Designing a minibinder for the transcriptional regulator AlkR

The target is AlkR, a helix-turn-helix transcriptional regulator from Actinomycetes; the sequence used here may be a single domain of it. The site is mostly helical, running from an aromatic patch, past leucines and polar side chains, to a cluster of glutamates.

Target sequence: MSRRSFARHFRSATGTSPHAWLRDQRLSLAEELLETTGLSIEQIATRVGYRHAAILREQFAARRGVSPSAYRRTFRRA

The starting binder has 73 residues in four helices: PPGPSKRLYLLALSLMSERDAAAVREYWSITAGDYEAARASGDPEALRRVIERIRGRNPGFARLFLPAMREEE

Structure prediction before any mutation:
């Protein structure tokens, strides 16, 4: 299967491009790790494929409207 | 053998760098564990809650993941 044919099929099945889908997986994994582990923001950034915590903070805030630390606090207090 | 949705997922993984594929596999594995635990509980409400959480967190993921889970049943 060519890369162009794959991208069309993938978008048809998922509603998004493979690239956008991957980006969303990184952020979803970050949310899961924030909820279930004590890993630092730096450790999570590395774990999900970002080079630096600053990138994770930027991308996470863009998606959720709050910092990763603020997001985590809502789960740790519960 | 894997169904069509899981075959598409595996193909997507094969086209990623190992670093990207590792993150995607990890999220899939965690989510599959939550799904299977809810299914094994025998409580339809527990399964419904897990499905809605998956959809709410990442709709694009859910559109591939949930059919893949149903195909394995």
């Amino acid at each position: 299967m060519s890369r162009r044919s794959f991208a069309r099929h993938f978008r048809s099945a998922t509603g998004t491009s493979p690239h956008a889908w991957l980006r969303d997986q990184r952020l979803s994994l970050a949310e899961e790790l924030l909820e279930t582990t004590g890993l630092s923001i730096e450790q999570i950034a590395t774990r999900v494929g970002y080079r630096h915590a600053a990138i994770l903070r930027e991308q996470f805030a863009a998606r959720r409207g709050v910092s990763p630390s603020a997001y985590r606090r809502t789960f740790r207090r519960a | 053998p894997p169904g069509p949705s899981k075959r598409l997922y595996l193909l997507a993984l094969s086209l990623m760098s190992e670093r990207d594929a590792a993150a995607v596999r990890e999220y899939w594995s965690i989510t599959a564990g939550d799904y299977e635990a809810a299914r094994a509980s025998g409580d339809p409400e527990a399964l419904r809650r897990v499905i809605e959480r998956i959809r709410g967190r990442n709709p694009g993921f859910a559109r591939l993941f949930l059919p893949a889970m149903r195909e394995e049943e």

All structures and binding effects described here are computed estimates, and none has been tested by experiment. Each mutant is compared with the reference, meaning the best design up to that point. Mutations are always in the binder.

Imagine a binder that differs from the starting design only by Leu15Ile, in helix 1, where leucine rests against the target's Phe6. How would its predicted affinity compare? It is roughly unchanged, and Leu15 stays. Isoleucine meets the same ring, suggesting that either aliphatic shape serves here.

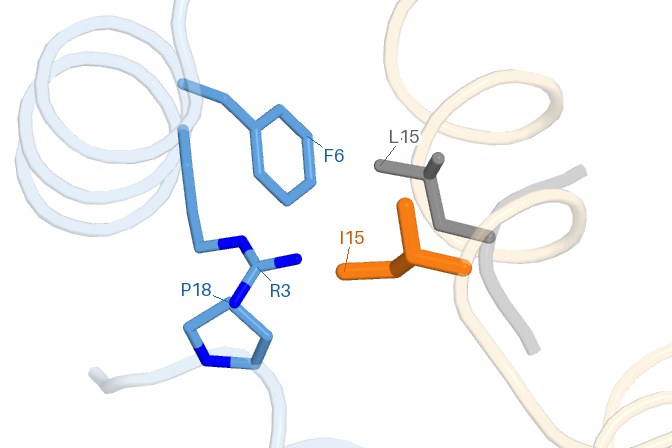
Leu15Ile beside target Arg3, Phe6 and Pro18, with the old side chain gray, the new one orange and target residues blue. Throughout, dashed lines are the polar contacts of just the one model drawn; the description keeps to bonds found in a majority of the models.

Suppose Leu11Phe + Gly60Thr + Glu73Gln were present. Leu11 in helix 1 touches target Met1 and Phe6, Gly60 in helix 4 hydrogen-bonds through its backbone to target Trp21, and the terminal Glu73 has no lasting contact. Would this be a poorer binder? No, it is predicted to be a better one, and it becomes the reference. Phe11 keeps the same partners, Thr60 keeps the backbone bond and adds contact with target Thr16, and Gln73 remains unengaged. Aromatic packing may help, but this mutant cannot separate the three contributions.

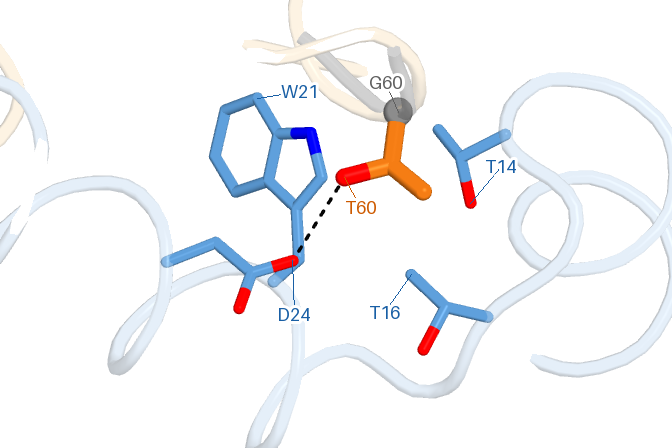
Gly60Thr with target Thr14, Thr16, Trp21 and Asp24.

The binder's Arg57, in helix 3, lies against target Ser28 and Glu31 and forms salt bridges with Glu31, Glu32 and Glu35. In helix 4, its Arg63 touches target Ala13 and Thr14, and its Leu64 touches target Thr14 and Trp21. If we make Arg57Lys + Arg63Met + Leu64Ile, do we lose affinity? Yes, predicted affinity falls. Lys57 bridges only to target Glu35, Met63 retains only target Thr14, and Ile64 adds target Phe10 to the existing contacts. Lysine may be unable to span the acidic cluster as arginine's broad guanidinium group does, though the other mutations could share the blame.

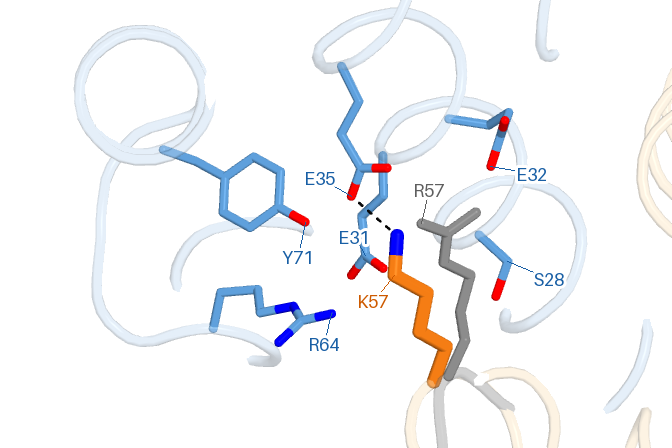
Arg57Lys with target Ser28, Glu31, Glu32 and Glu35.

In binder helix 2, Arg19 touches target Gly49 and Ile30 touches target Glu32, while the binder's Arg57 pairs with the glutamate cluster. True or false: Arg19Phe + Ile30Val + Arg57Glu binds less tightly than the reference. True; it is predicted to bind far less tightly. The mutant cannot be placed reliably on the target, so its contacts are unknown. Repulsion between Glu57 and the target's glutamates is a plausible cause, but that mutation is not tested alone.

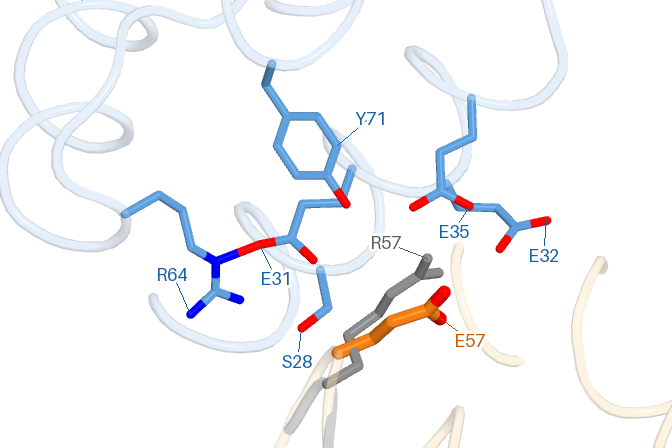
Arg57Glu, laid onto the earlier design's pose, with target Ser28, Glu31, Glu32 and Glu35.

Val24, in binder helix 2, sits against target Trp21 and Gln25. True or false: relative to the reference, Val24Tyr would favor binding. False; it is predicted to disfavor binding greatly. Tyrosine hydrogen-bonds to the backbone of target Leu22 and Arg23 and touches Leu22 and Gln25, but leaves Trp21. Elsewhere, binder Arg57 gains a backbone hydrogen bond to the target's Arg63. The ring is probably too large for valine's space, a cost the new bonds do not repay.

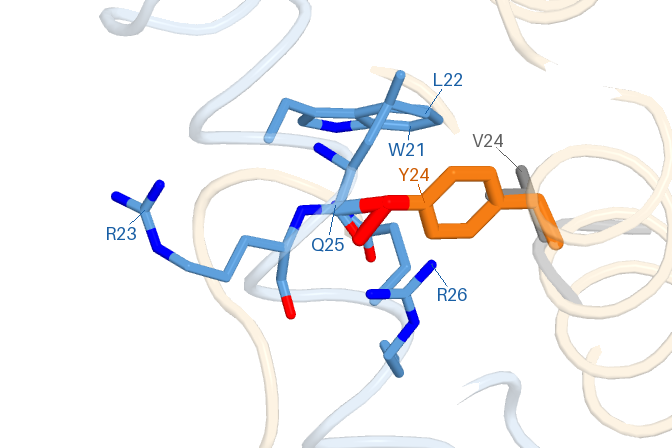
Val24Tyr with target Trp21, Leu22, Arg23, Gln25 and Arg26.

Next door, the binder's Ala23 touches only target Val48. Does Ala23Met weaken or strengthen binding? It strengthens predicted binding and joins the reference. Methionine reaches target Gln25, Arg26 and Leu29 as well as Val48, although binder Arg19 loses contact with target Gly49. The flexible, nonpolar chain appears to fill room that alanine leaves empty.

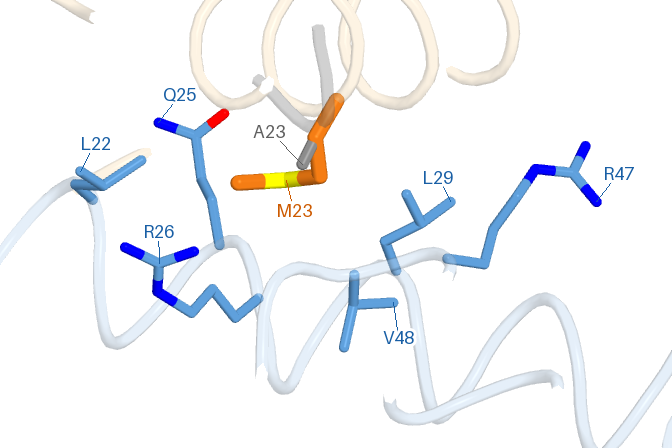
Ala23Met with target Gln25, Arg26, Leu29 and Val48.

In this reference, binder Thr60 touches target Thr16 and hydrogen-bonds to target Asp24 and, through its backbone, Trp21. Imagine a version that differs only by Thr60Gly. How would its affinity compare? Its computed affinity is higher, so the restored glycine is carried forward. Only the backbone bond to Trp21 remains, so the contacts do not explain the gain; glycine may simply suit the backbone geometry near the start of helix 4. In hindsight, the earlier triple mutant probably owes its gain to Leu11Phe or Glu73Gln, of which only the former touches the target.

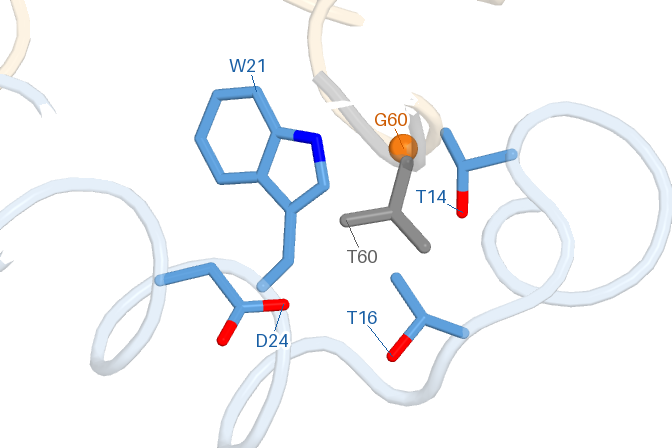
Thr60Gly with target Thr14, Thr16, Trp21 and Asp24.

Suppose Asp20Ile were present, replacing a helix 2 residue that touches target Leu22 and forms a salt bridge with target Arg26. Would the binder become poorer? Yes, much poorer in the prediction. Isoleucine keeps the Leu22 contact but cannot pair with the arginine, which suggests that the negative charge matters here.

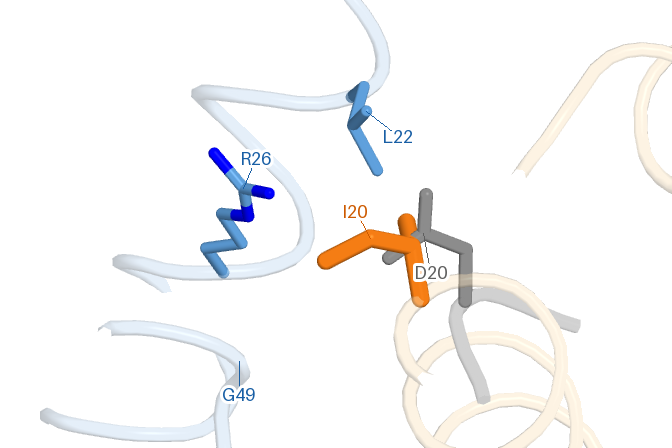
Asp20Ile with target Leu22, Arg26 and Gly49.

The binder's Arg63 now touches just target Thr14. If we make Arg63Tyr, do we lose affinity? Yes, modelled affinity drops. Tyrosine also meets Thr14, leaving no obvious explanation in the contacts. Arginine's charge or its greater preference for helices might contribute.

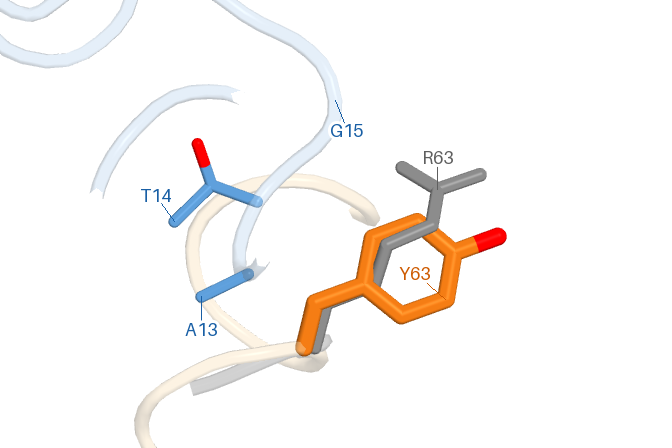
Arg63Tyr with target Ala13, Thr14 and Gly15.

The binder's Leu8, in helix 1, lies on target Phe6 and Phe10. Its Met23 sits among target Gln25, Arg26, Leu29 and Val48, and its Leu64 meets target Phe10, Thr14 and Trp21. True or false: Leu8Thr + Met23Phe + Leu64Phe binds less tightly than the reference. True, and the predicted loss is large. No dependable bound arrangement emerges. Threonine may cover the aromatic patch poorly, and the rigid rings may crowd their sites, but no single mutation can be held responsible.

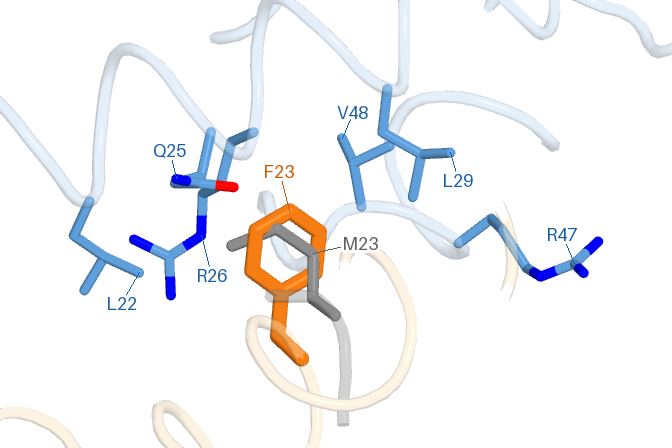
Met23Phe with target Gln25, Arg26, Leu29 and Val48.

Tyr27, in binder helix 2, lies across target Ser28 and Leu29. True or false: Tyr27Asn would favor binding. False; computed binding is far weaker. Asparagine still touches both residues and adds hydrogen bonds to target Gln25, Ser28 and the backbone of Leu29. Polar groups must give up water to form such bonds, so these probably cannot make up for the ring's broad surface.

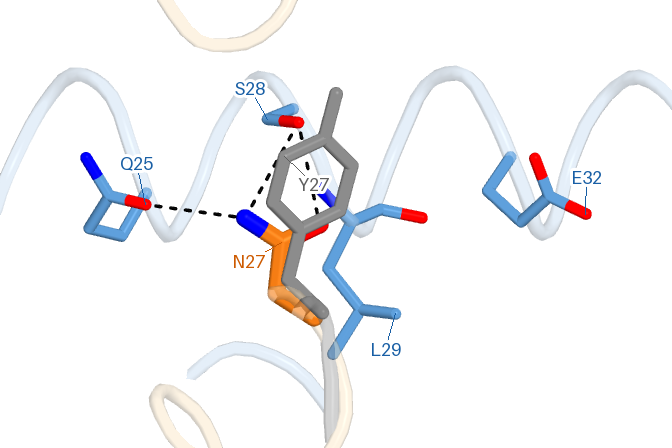
Tyr27Asn with target Gln25, Ser28, Leu29 and Glu32.

Ala12, in binder helix 1, nestles against target Phe6 and Phe10. Does Ala12Arg weaken or strengthen binding? It sharply weakens predicted binding. Arginine keeps only the Phe10 contact, and binder Phe11 loses touch with target Met1. A long, charged side chain probably disturbs the close fit of this helix on the aromatic patch.

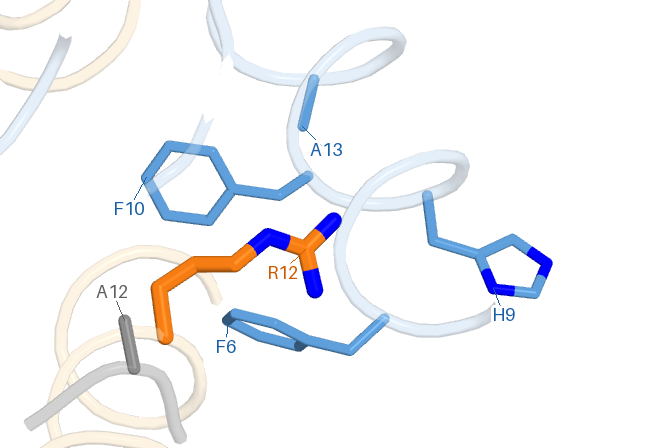
Ala12Arg with target Phe6, His9, Phe10 and Ala13.

Imagine that the only change is Tyr27Arg, again replacing the ring over target Ser28 and Leu29. How would affinity compare? It is expected to be far lower than that of the reference. Arginine touches target Leu29, hydrogen-bonds to Ser28 and the Gln25 backbone, and forms a salt bridge with Glu32. Binder Asn58 and Phe61 gain contacts with target Gln25 and Trp21, respectively. However, binder Met23, Val24 and Glu26 lose their respective packing against target Val48, Gln25 and Leu29. The polar gains seem to come at the expense of helix 2's fit.

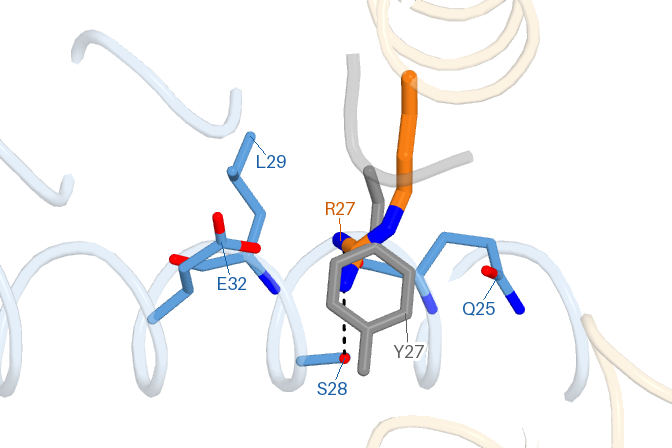
Tyr27Arg with target Gln25, Ser28, Leu29 and Glu32.

Suppose instead that Tyr27Leu replaced the ring on target Ser28 and Leu29. Would this be a poorer binder? Yes, it is predicted to be poorer, though by less than with asparagine or arginine. Leucine touches target Gln25, Ser28 and Leu29, while binder Asn58 trades its hydrogen bond to the target's Asp24 backbone for one to Gln25. Nonpolar bulk appears to replace part of what tyrosine offers.

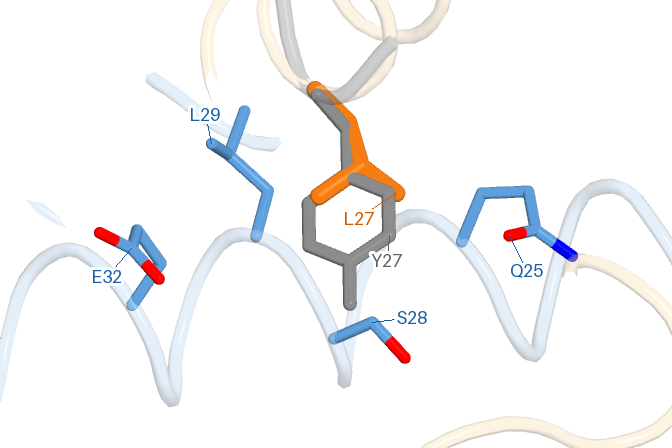
Tyr27Leu with target Gln25, Ser28, Leu29 and Glu32.

If we make Arg63Trp, where the binder's arginine rests on target Thr14, do we lose affinity? Yes, predicted affinity falls steeply. Tryptophan only grazes target Ala13 and Thr14, although binder Arg57 gains packing against target Glu32. Together with the tyrosine result, this suggests that the spot offers little for a bulky ring to settle into.

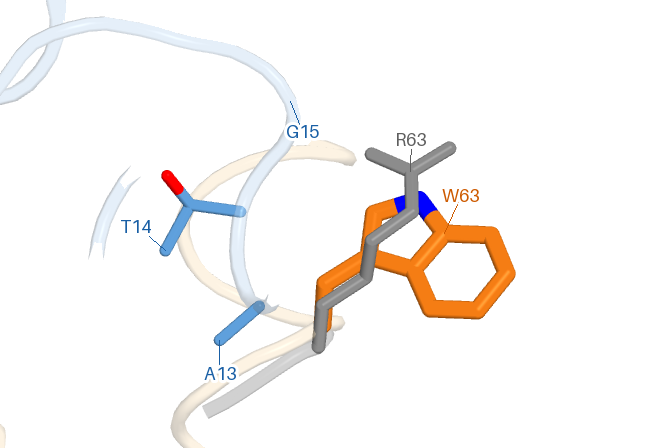
Arg63Trp with target Ala13, Thr14 and Gly15.

The binder's Met16, in the loop after helix 1, touches target Trp21 and Leu22. Its Asp20 touches target Leu22 and pairs with Arg26, and its Tyr27 covers target Ser28 and Leu29. True or false: Met16Phe + Asp20Tyr + Tyr27Arg binds less tightly than the reference. True; modelled binding is much weaker. Phe16 meets target Pro18 and Leu22, Tyr20 meets target Leu22, Arg26 and Gly49 without a salt bridge, and Arg27 touches target Leu29 and pairs with Glu32. Binder Asn58 gains a hydrogen bond to target Gln25, but binder Glu26 leaves target Leu29, and binder Ile30 and Asp34 no longer adjoin target Glu32. Replacing Asp20 and introducing Arg27 are each unfavorable alone, so both probably contribute; the effect of Met16Phe is unresolved.

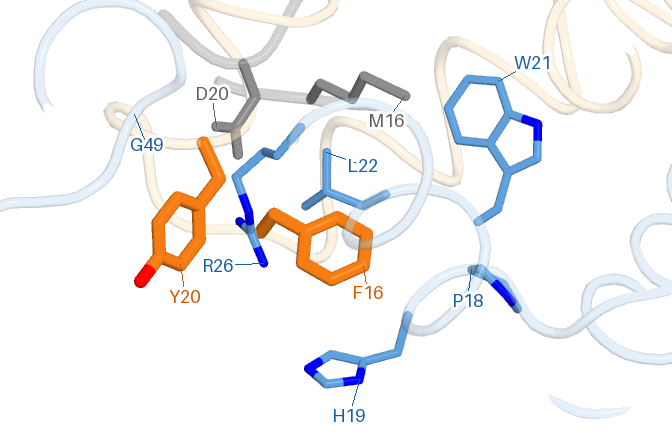
Asp20Tyr and Met16Phe with target Pro18, Trp21, Leu22, Arg26 and Gly49.

The best design overall is the starting binder with Leu11Phe + Ala23Met + Glu73Gln. It is predicted to bind far better than the start, with a confidently modelled interface.

Final sequence: PPGPSKRLYLFALSLMSERDAAMVREYWSITAGDYEAARASGDPEALRRVIERIRGRNPGFARLFLPAMREEQ

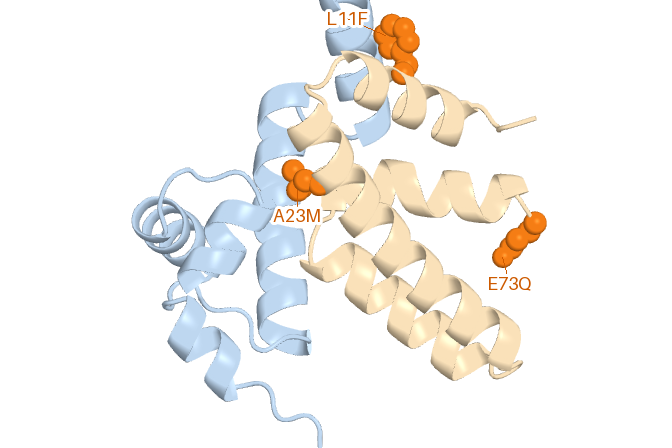
The final complex, with the target pale blue, the binder pale orange and side chains that differ from the start as orange spheres.

The predictions favor a binder that covers the target's Phe6, Phe10 and Trp21 with well-fitted, largely nonpolar side chains. Here these are the binder's Leu8, Tyr9, Phe11, Met16 and Leu64, with leucine or isoleucine at 15 and compact residues at 12 and 24. Along helix 2, the predictions favor aspartate at 20 to pair with target Arg26, methionine at 23 to reach target Leu29 and Val48, and tyrosine at 27 over target Ser28 and Leu29. They also prefer glycine at 60 and arginine at 63. Arginine at 57 appears to suit the target's glutamate cluster, though that evidence comes from combined mutations.

The predictions argue against large side chains at binder positions 12 and 24, removing the charge at 20, replacing the ring at 27, and placing aromatics at 63. Extra hydrogen bonds or salt bridges are not expected to help when they cost the binder its existing packing.